Q: What surface of the target does the binder cover?

A: The target is a DUF6898 domain-containing protein from Parvibaculaceae, and the binder lies across its strands, a loop and the neighbouring helix. Every structure and binding outcome here is computed, not measured.

Q: The target sequence is: MVGSRKPSGNASTERVYFEFVPRGAYVKVSAVHEGTGTEVSIVGDARVTEADLKRIALRKLEKALADLPKKRR

The starting binder is: SGLDFLKNLSVEQFIDFLKGQFKNLIRSEFTDVDLIANIVVYYYRYYLELHGGDTSKIREALREGMREFARAKGKSEEEAIRILEEELA

Backbone model:
Amino acid sequence: MVGSRKPSGNASTERVYFEFVPRGAYVKVSAVHEGTGTEVSIVGDARVTEADLKRIALRKLEKALADLPKKRR
Amino acid sequence: SGLDFLKNLSVEQFIDFLKGQFKNLIRSEFTDVDLIANIVVYYYRYYLELHGGDTSKIREALREGMREFARAKGKSEEEAIRILEEELA
């Protein structure tokens, strides 16, 4: 079961959902920002901790979110 | 992390490790150059944070591996190098 647990903060538009899909020596990690539907993926080494894989995927997601059209001034 | 063994590798042993990873990735289902660049740059940064040293041989090994991956998957070698350099920046 990929991780579906959400942060205890309960801000629904701030939630990030992670999926981990094992692929042999590697794992495909997807991160989805629920508020915008933005999704990114990375491939990590299966020996890397889940915390580190989440951090990497989150960094890529944050860059993608920063590239979205900004709200008005 | 399960990659702690990289801390004990010489530069040459690390390059051999990278070559092995490229062989594995070529044999894998993955075809996206940007995903491959992400993982190989992760290994590179992880190793360098712990060792330092001459990066020129390691960077050349990354370039050669990316070209080989791109050829094997029918992707542009020039695009693979561009993406690698962006990730290294």
């Amino acid at each position: 079961m990929v991780g579906s647990r959400k942060p205890s903060g309960n801000a629904s538009t701030e939630r990030v959902y992670f999926e981990f899909v094992p692929r042999g020596a590697y794992v495909k990690v997807s991160a989805v920002h629920e508020g915008t539907g933005t999704e990114v993926s990375i491939v990590g080494d299966a020996r890397v901790t889940e915390a580190d894989l989440k951090r990497i995927a989150l960094r890529k997601l944050e860059k993608a979110l920063a590239d979205l059209p900004k709200k008005r001034r | 992390s399960g990659l702690d063994f990289l801390k004990n590798l010489s530069v040459e042993q690390f390059i051999d490790f990278l070559k092995g990873q490229f062989k594995n990735l070529i044999r894998s289902e993955f075809t996206d150059v940007d995903l491959i660049a992400n993982i190989v740059v992760y290994y590179y940064r992880y190793y360098l944070e712990l060792h330092g040293g001459d990066t020129s041989k390691i960077r050349e090994a990354l370039r050669e591996g990316m070209r080989e991956f791109a050829r094997a998957k029918g992707k542009s070698e020039e695009e693979a190098i561009r993406i690698l350099e962006e990730e290294l920046a």

Each candidate is made from the best design so far, the parent. In the binder's third helix, N38 grazes target I42, and Y42 rests on target V48 and I56. Is the N38E+Y42L candidate a stronger binder?

A: No, it is predicted to bind about as well, so the parent stays. E38 forms a salt bridge with target K60, while the smaller L42 keeps only I56. A gain and a loss may be cancelling.

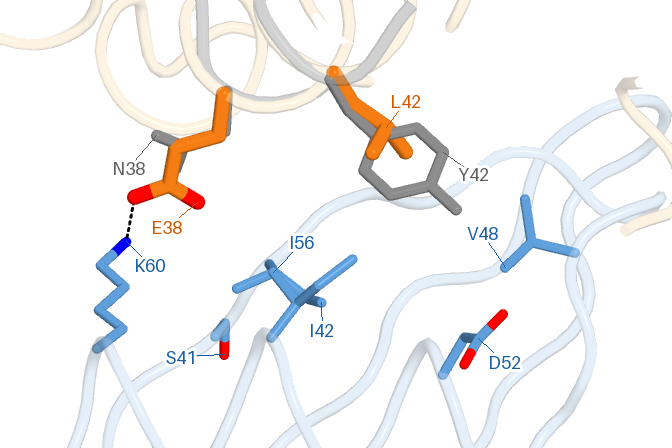
N38E+Y42L near target I42, V48, I56 and K60, with old side chains gray, new ones orange and target residues blue. Here and below, any dashes link polar atoms that lie close in one sampled model; the text counts only contacts that most of the models share.

Q: Binder Q21, in the second helix, hydrogen-bonds to target Y26, including through a backbone contact. How does Q21I alter recognition?

A: Predicted recognition worsens, and no reliable bound arrangement emerges. Isoleucine's side chain cannot hydrogen-bond, which may be the cause.

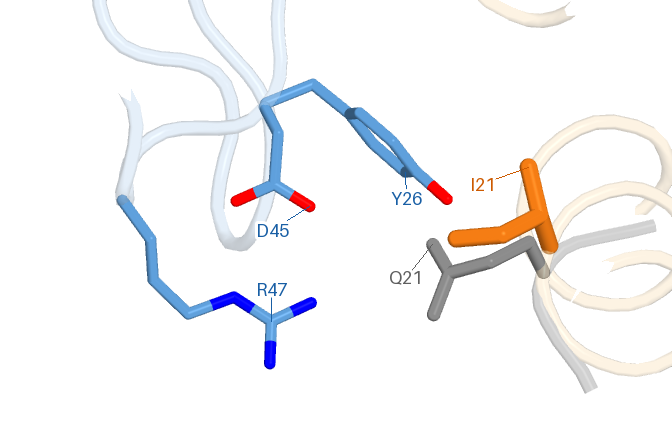
Q21I with target Y26, D45 and R47.

Q: Binder L35, in the third helix, lies against target I42 and V43. Does L35E undermine what the parent does well?

A: No, it improves predicted binding and becomes the parent. E35 still packs on I42 and adds a salt bridge to target K28, a hydrogen bond and packing with S41, and a backbone bond with V43. Binder I36 and N38 also settle against the strand, though Q21 loses its backbone bond. Glutamate probably suits a spot where hydrophobic and polar groups meet.

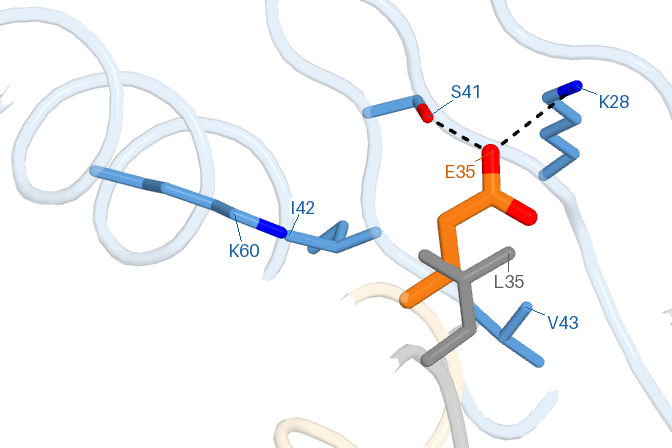
L35E with target K28, S41, I42 and V43.

Q: Binder Q21 retains one hydrogen bond to target Y26. Might Q21A bind more poorly?

A: Yes, poorer binding is expected. Alanine only brushes Y26. With both a small and a bulky nonpolar replacement failing, the hydrogen bond seems to matter.

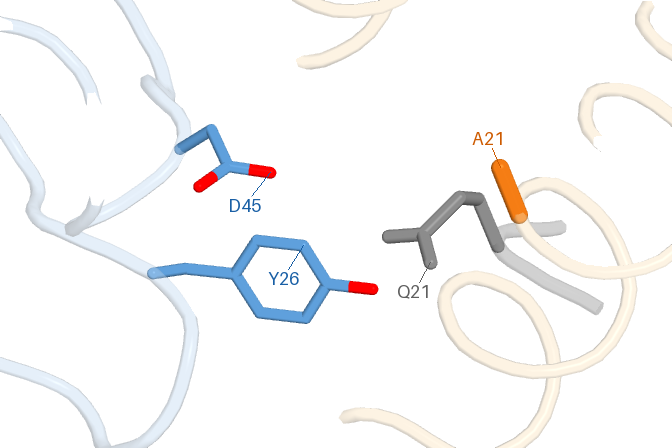
Q21A with target Y26 and D45.

Q: Binder G20, in the second helix, has no lasting target contact. Is binding impaired by G20E?

A: No, predicted binding is preserved. E20 makes no lasting contact either. Binder R45 no longer sits near the like-charged target R59, but without evident benefit, and the parent stays.

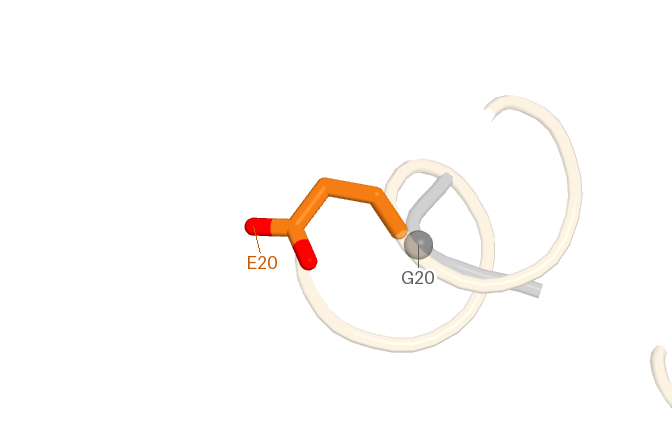
G20E, with no target residue close enough to be drawn.

Q: Binder I36 packs on target V43, while E86, in the fifth helix, has no regular partner. Is binding better with I36A+E86H?

A: No, it is predicted to be worse. A36 loses V43, and H86 merely grazes target K63. Binder E35 trades its backbone bond and S41 packing for packing on V43, and Y42 loses a hydrogen bond to target D52. Lost hydrophobic cover is a plausible cause, but the mutations aren't separated.

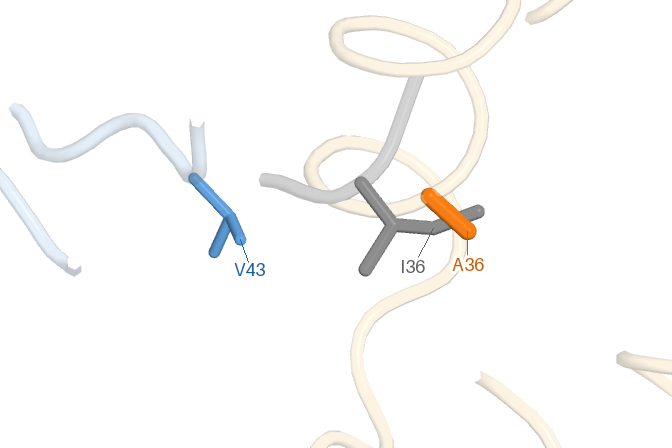
I36A with target V43.

Q: Binder N38 now packs on target I42 and hydrogen-bonds to K60, and the terminal A89 makes no steady contact. Is N38T+A89Q a stronger binder?

A: Yes, it is predicted to be stronger, and both mutations carry forward. T38 keeps I42 but gives up the K60 bond, and Q89 stays clear of the target. The contacts don't explain the gain, and neither mutation can take the credit alone.

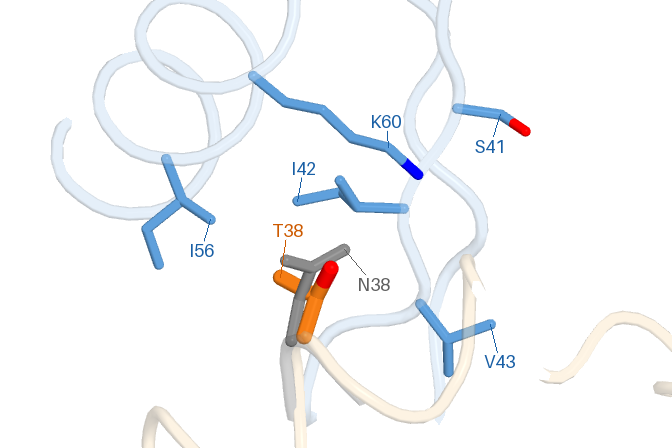
N38T with target I42, V43, I56 and K60.

Q: Binder L25, in the second helix, leans on target Y26. How does L25W alter recognition?

A: Recognition worsens in the prediction. W25 still packs on Y26, and both it and binder N24 gain hydrogen bonds to that residue, but E35's backbone bond with target V43 gives way to packing. The large ring may shift how the binder sits.

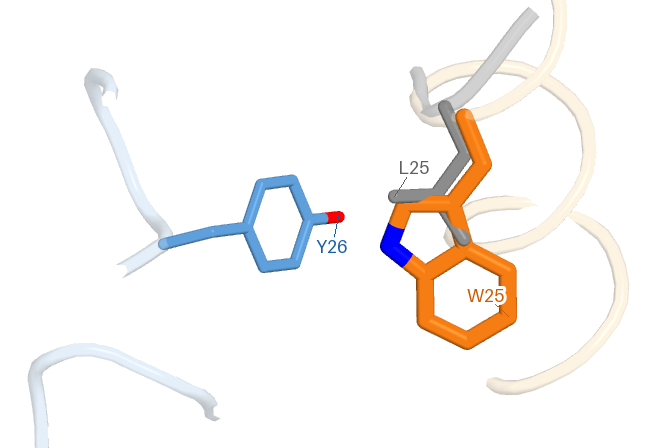
L25W with target Y26.

Q: Binder E35 engages target K28 and S41 through V43, and I39, a turn along the helix, covers Y26, V43, G44 and D45. Does E35D+I39L undermine the parent?

A: No, it is expected to keep pace, and the parent stays. D35 loses S41 and the backbone bond but forms salt bridges with both K28 and K60. L39 covers the same residues as isoleucine. Keeping an acid and a bulky aliphatic side chain seems sufficient.

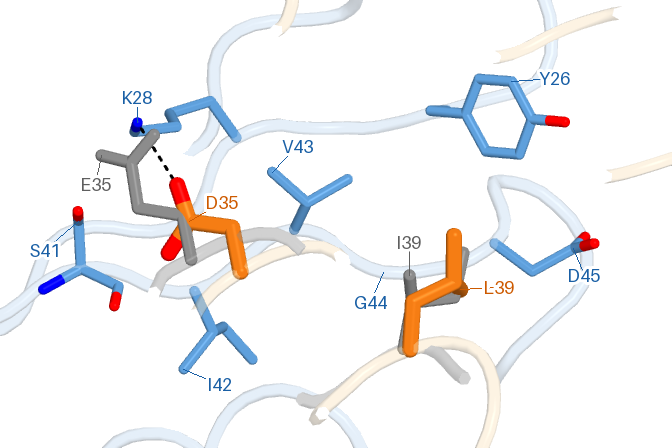
E35D+I39L with target Y26, K28, V43, G44 and K60's neighbouring strand residues S41 and I42.

Q: Binder F17, in the second helix, just brushes target R47, and I39 covers the patch around V43. Might F17W+I39A bind more poorly?

A: Yes, far poorer binding is expected. W17 grazes target D45, and A39 hardly reaches V43, G44 and I56. Binder Q21 and F30 gain contacts, but L3 loses R47, Y42 loses V48, and Y43 loses its hydrogen bond to D45. Either mutation could be responsible.

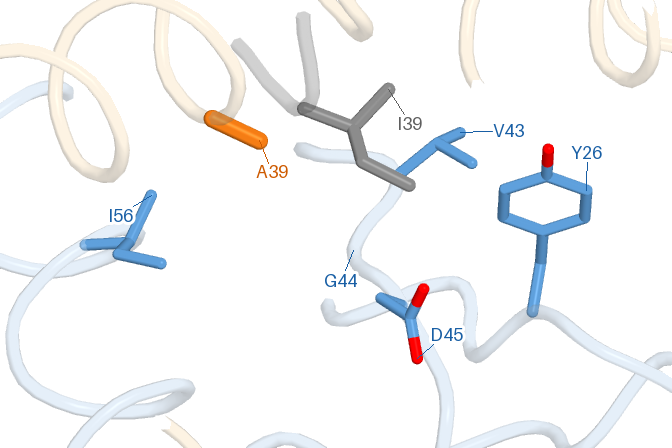
I39A with target Y26, V43, G44 and D45.

Q: Given binder F17's light contact with target R47, is binding impaired by F17W alone?

A: Yes, predicted binding is severely impaired. W17 also just brushes R47, but binder F5 loses that residue, and Q21 and N24 lose their hold on target Y26. F17 may support the packing that positions them. Since this mutation is so damaging by itself, the previous candidate says little about I39A.

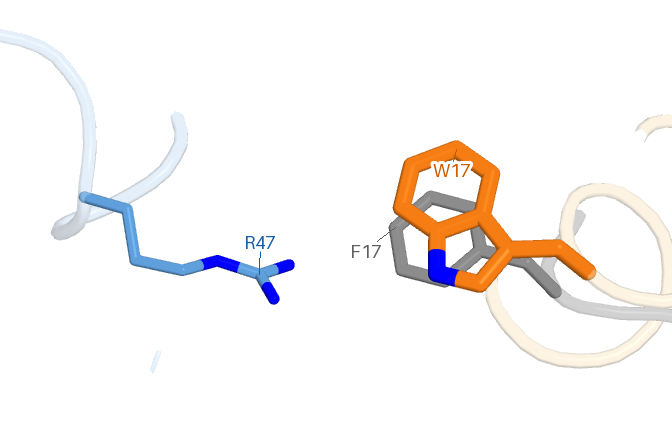
F17W with target R47.

Q: Binder I39 sits on target Y26 and V43 through D45, and E87, in the fifth helix, has no steady partner. Is binding better with I39M+E87W?

A: No, it is predicted to be about the same, so neither is kept. M39 covers the same patch, suggesting some freedom of shape there. W87 lies against target K60 and K63, with no net benefit for the pair.

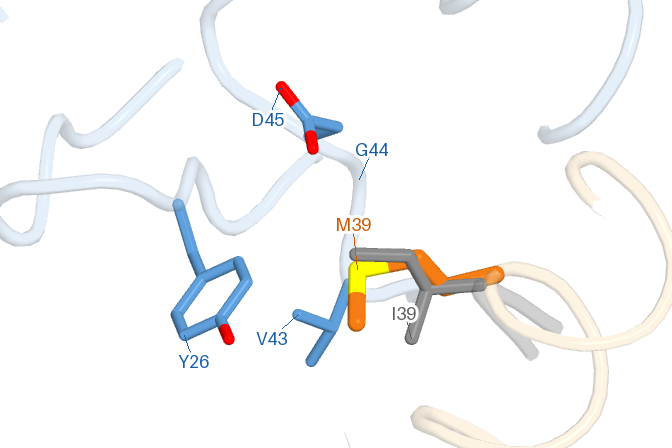
I39M with target Y26, V43, G44 and D45.

Q: Binder Y43, in the third helix, both packs on and hydrogen-bonds to target D45, while E87 is free. Is Y43Q+E87Y a stronger binder?

A: No, it is predicted to be weaker. Q43 keeps the hydrogen bond but not the packing, and Y87 scarcely reaches target K60. Binder T38 and I39 gain bonds to the backbone of target V43. Losing the ring at 43 may be the cost, though E87Y could contribute.

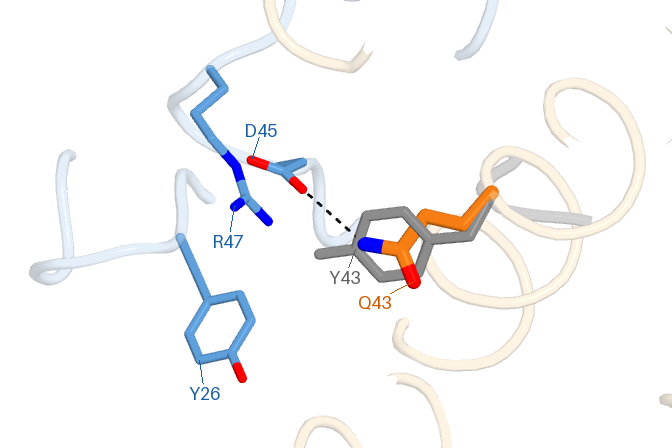
Y43Q with target Y26, D45 and R47.

Q: Binder Y42 rests on target V48 and I56 and hydrogen-bonds to D52. How does Y42F alter recognition?

A: Predicted recognition is essentially unchanged, and the parent stays. F42 keeps both hydrophobic contacts, and binder L3 picks up packing on target D45. The hydroxyl's bond to D52 appears dispensable.

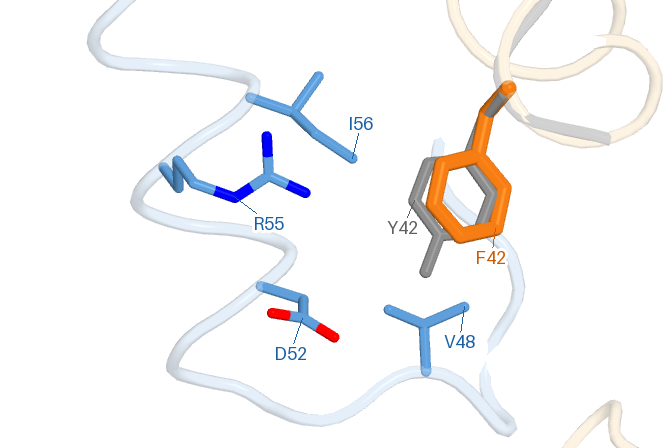
Y42F with target V48, D52 and I56.

Q: Binder T31, in the loop before the third helix, has no steady contact, and I39 covers target Y26, V43, G44 and D45. Does T31D+I39L undermine the parent?

A: No, it builds on it in the prediction and becomes the new parent. D31 stays off the target, L39 covers the same residues, and binder E35 swaps its backbone bond with V43 for packing. These contacts don't explain the improvement. I39L gave no net gain alongside E35D, and neither mutation appears alone, so the credit stays with the pair.

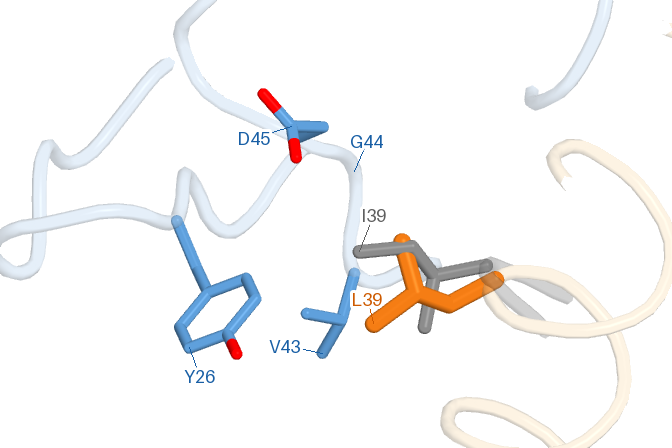
I39L with target Y26, V43, G44 and D45.

Q: Binder L3, in the opening loop, packs on target D45, R47 and V48, and E86 now forms a salt bridge with K63. Might L3F+E86Y bind more poorly?

A: Yes, poorer binding is expected. F3 keeps those partners, but binder G2 loses a backbone hydrogen bond with R47, and Y86 only skims K63. Either the lost bond or the lost salt bridge could account for it.

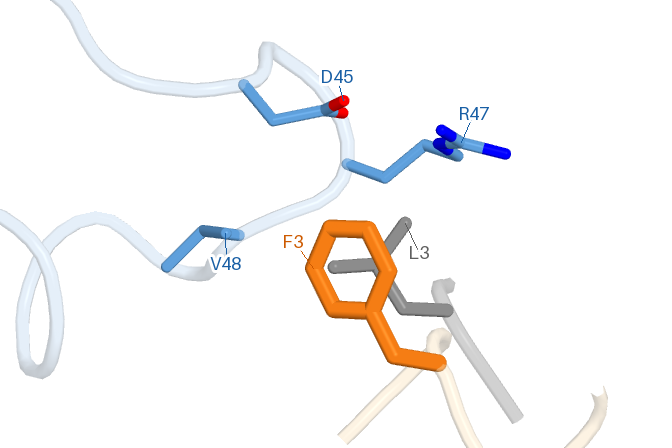
L3F with target D45, R47 and V48.

Q: With binder L3 on target D45, R47 and V48, and F17 brushing R47, is binding impaired by L3N+F17L?

A: Yes, the prediction is that it's impaired. N3 only grazes V48, L17 has no lasting contact, and G2 again loses its backbone bond. Polar asparagine probably anchors the loop poorly, but position 17 is already known to be sensitive.

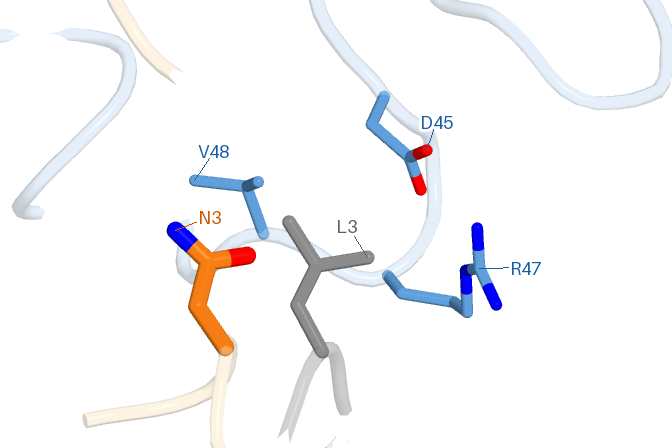
L3N with target D45, R47 and V48.

Q: Binder E35 pairs with target K28, hydrogen-bonds to S41, and packs on S41, I42 and V43. Is binding better with E35V?

A: No, it is predicted to be worse. V35 keeps only the packing on I42 and V43, much like the original leucine. This supports the idea that the position benefits from an acid.

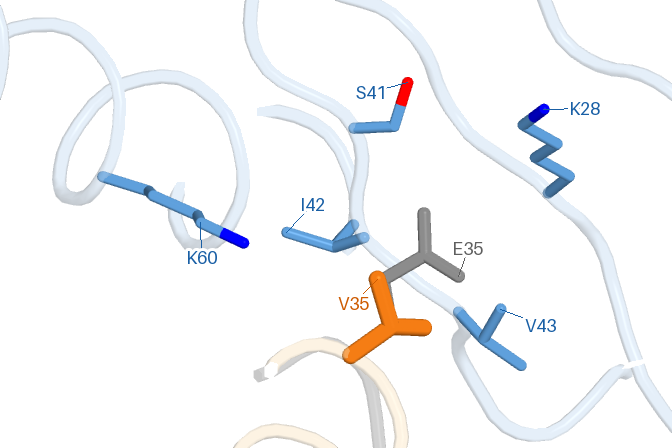
E35V with target K28, S41, I42 and V43.

Q: Which design comes out best?

A: The one carrying T31D+L35E+N38T+I39L+A89Q. It is predicted to bind far better than the start, with a confidently modelled interface. Its sequence is: SGLDFLKNLSVEQFIDFLKGQFKNLIRSEFDDVDEIATLVVYYYRYYLELHGGDTSKIREALREGMREFARAKGKSEEEAIRILEEELQ

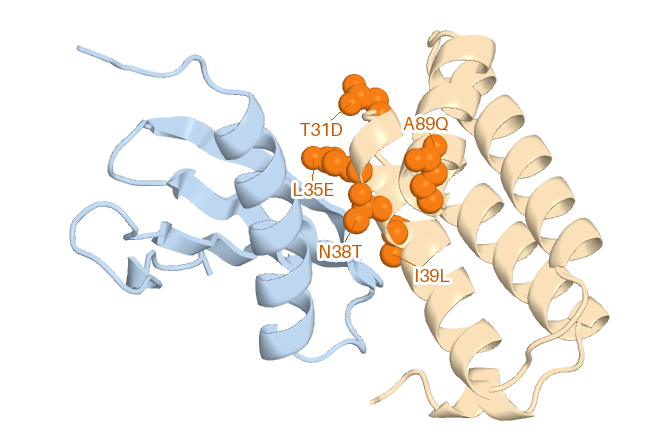
The final complex, with the target pale blue, the binder pale orange and side chains that differ from the start as orange spheres.

Q: What does this target want from a binder?

A: The predictions favor hydrophobic cover on the strands, edged with polar partners. The clearest gain is an acid at binder position 35, facing target K28. Leucine, isoleucine or methionine at 39 covers target Y26 and V43 through D45, and tyrosine or phenylalanine at 42 meets V48 and I56. Binder Q21 supplies a hydrogen bond to Y26, with L25 packing beside it. On evidence from paired mutations, the predictions also favor keeping binder L3, I36, Y43 and E86, and including D31, T38 and Q89.

They disfavor nonpolar side chains at 21 and 35, and tryptophan at 25 or especially 17. New contacts alone do not ensure better predicted binding, and a residue that hardly meets the target can still matter greatly.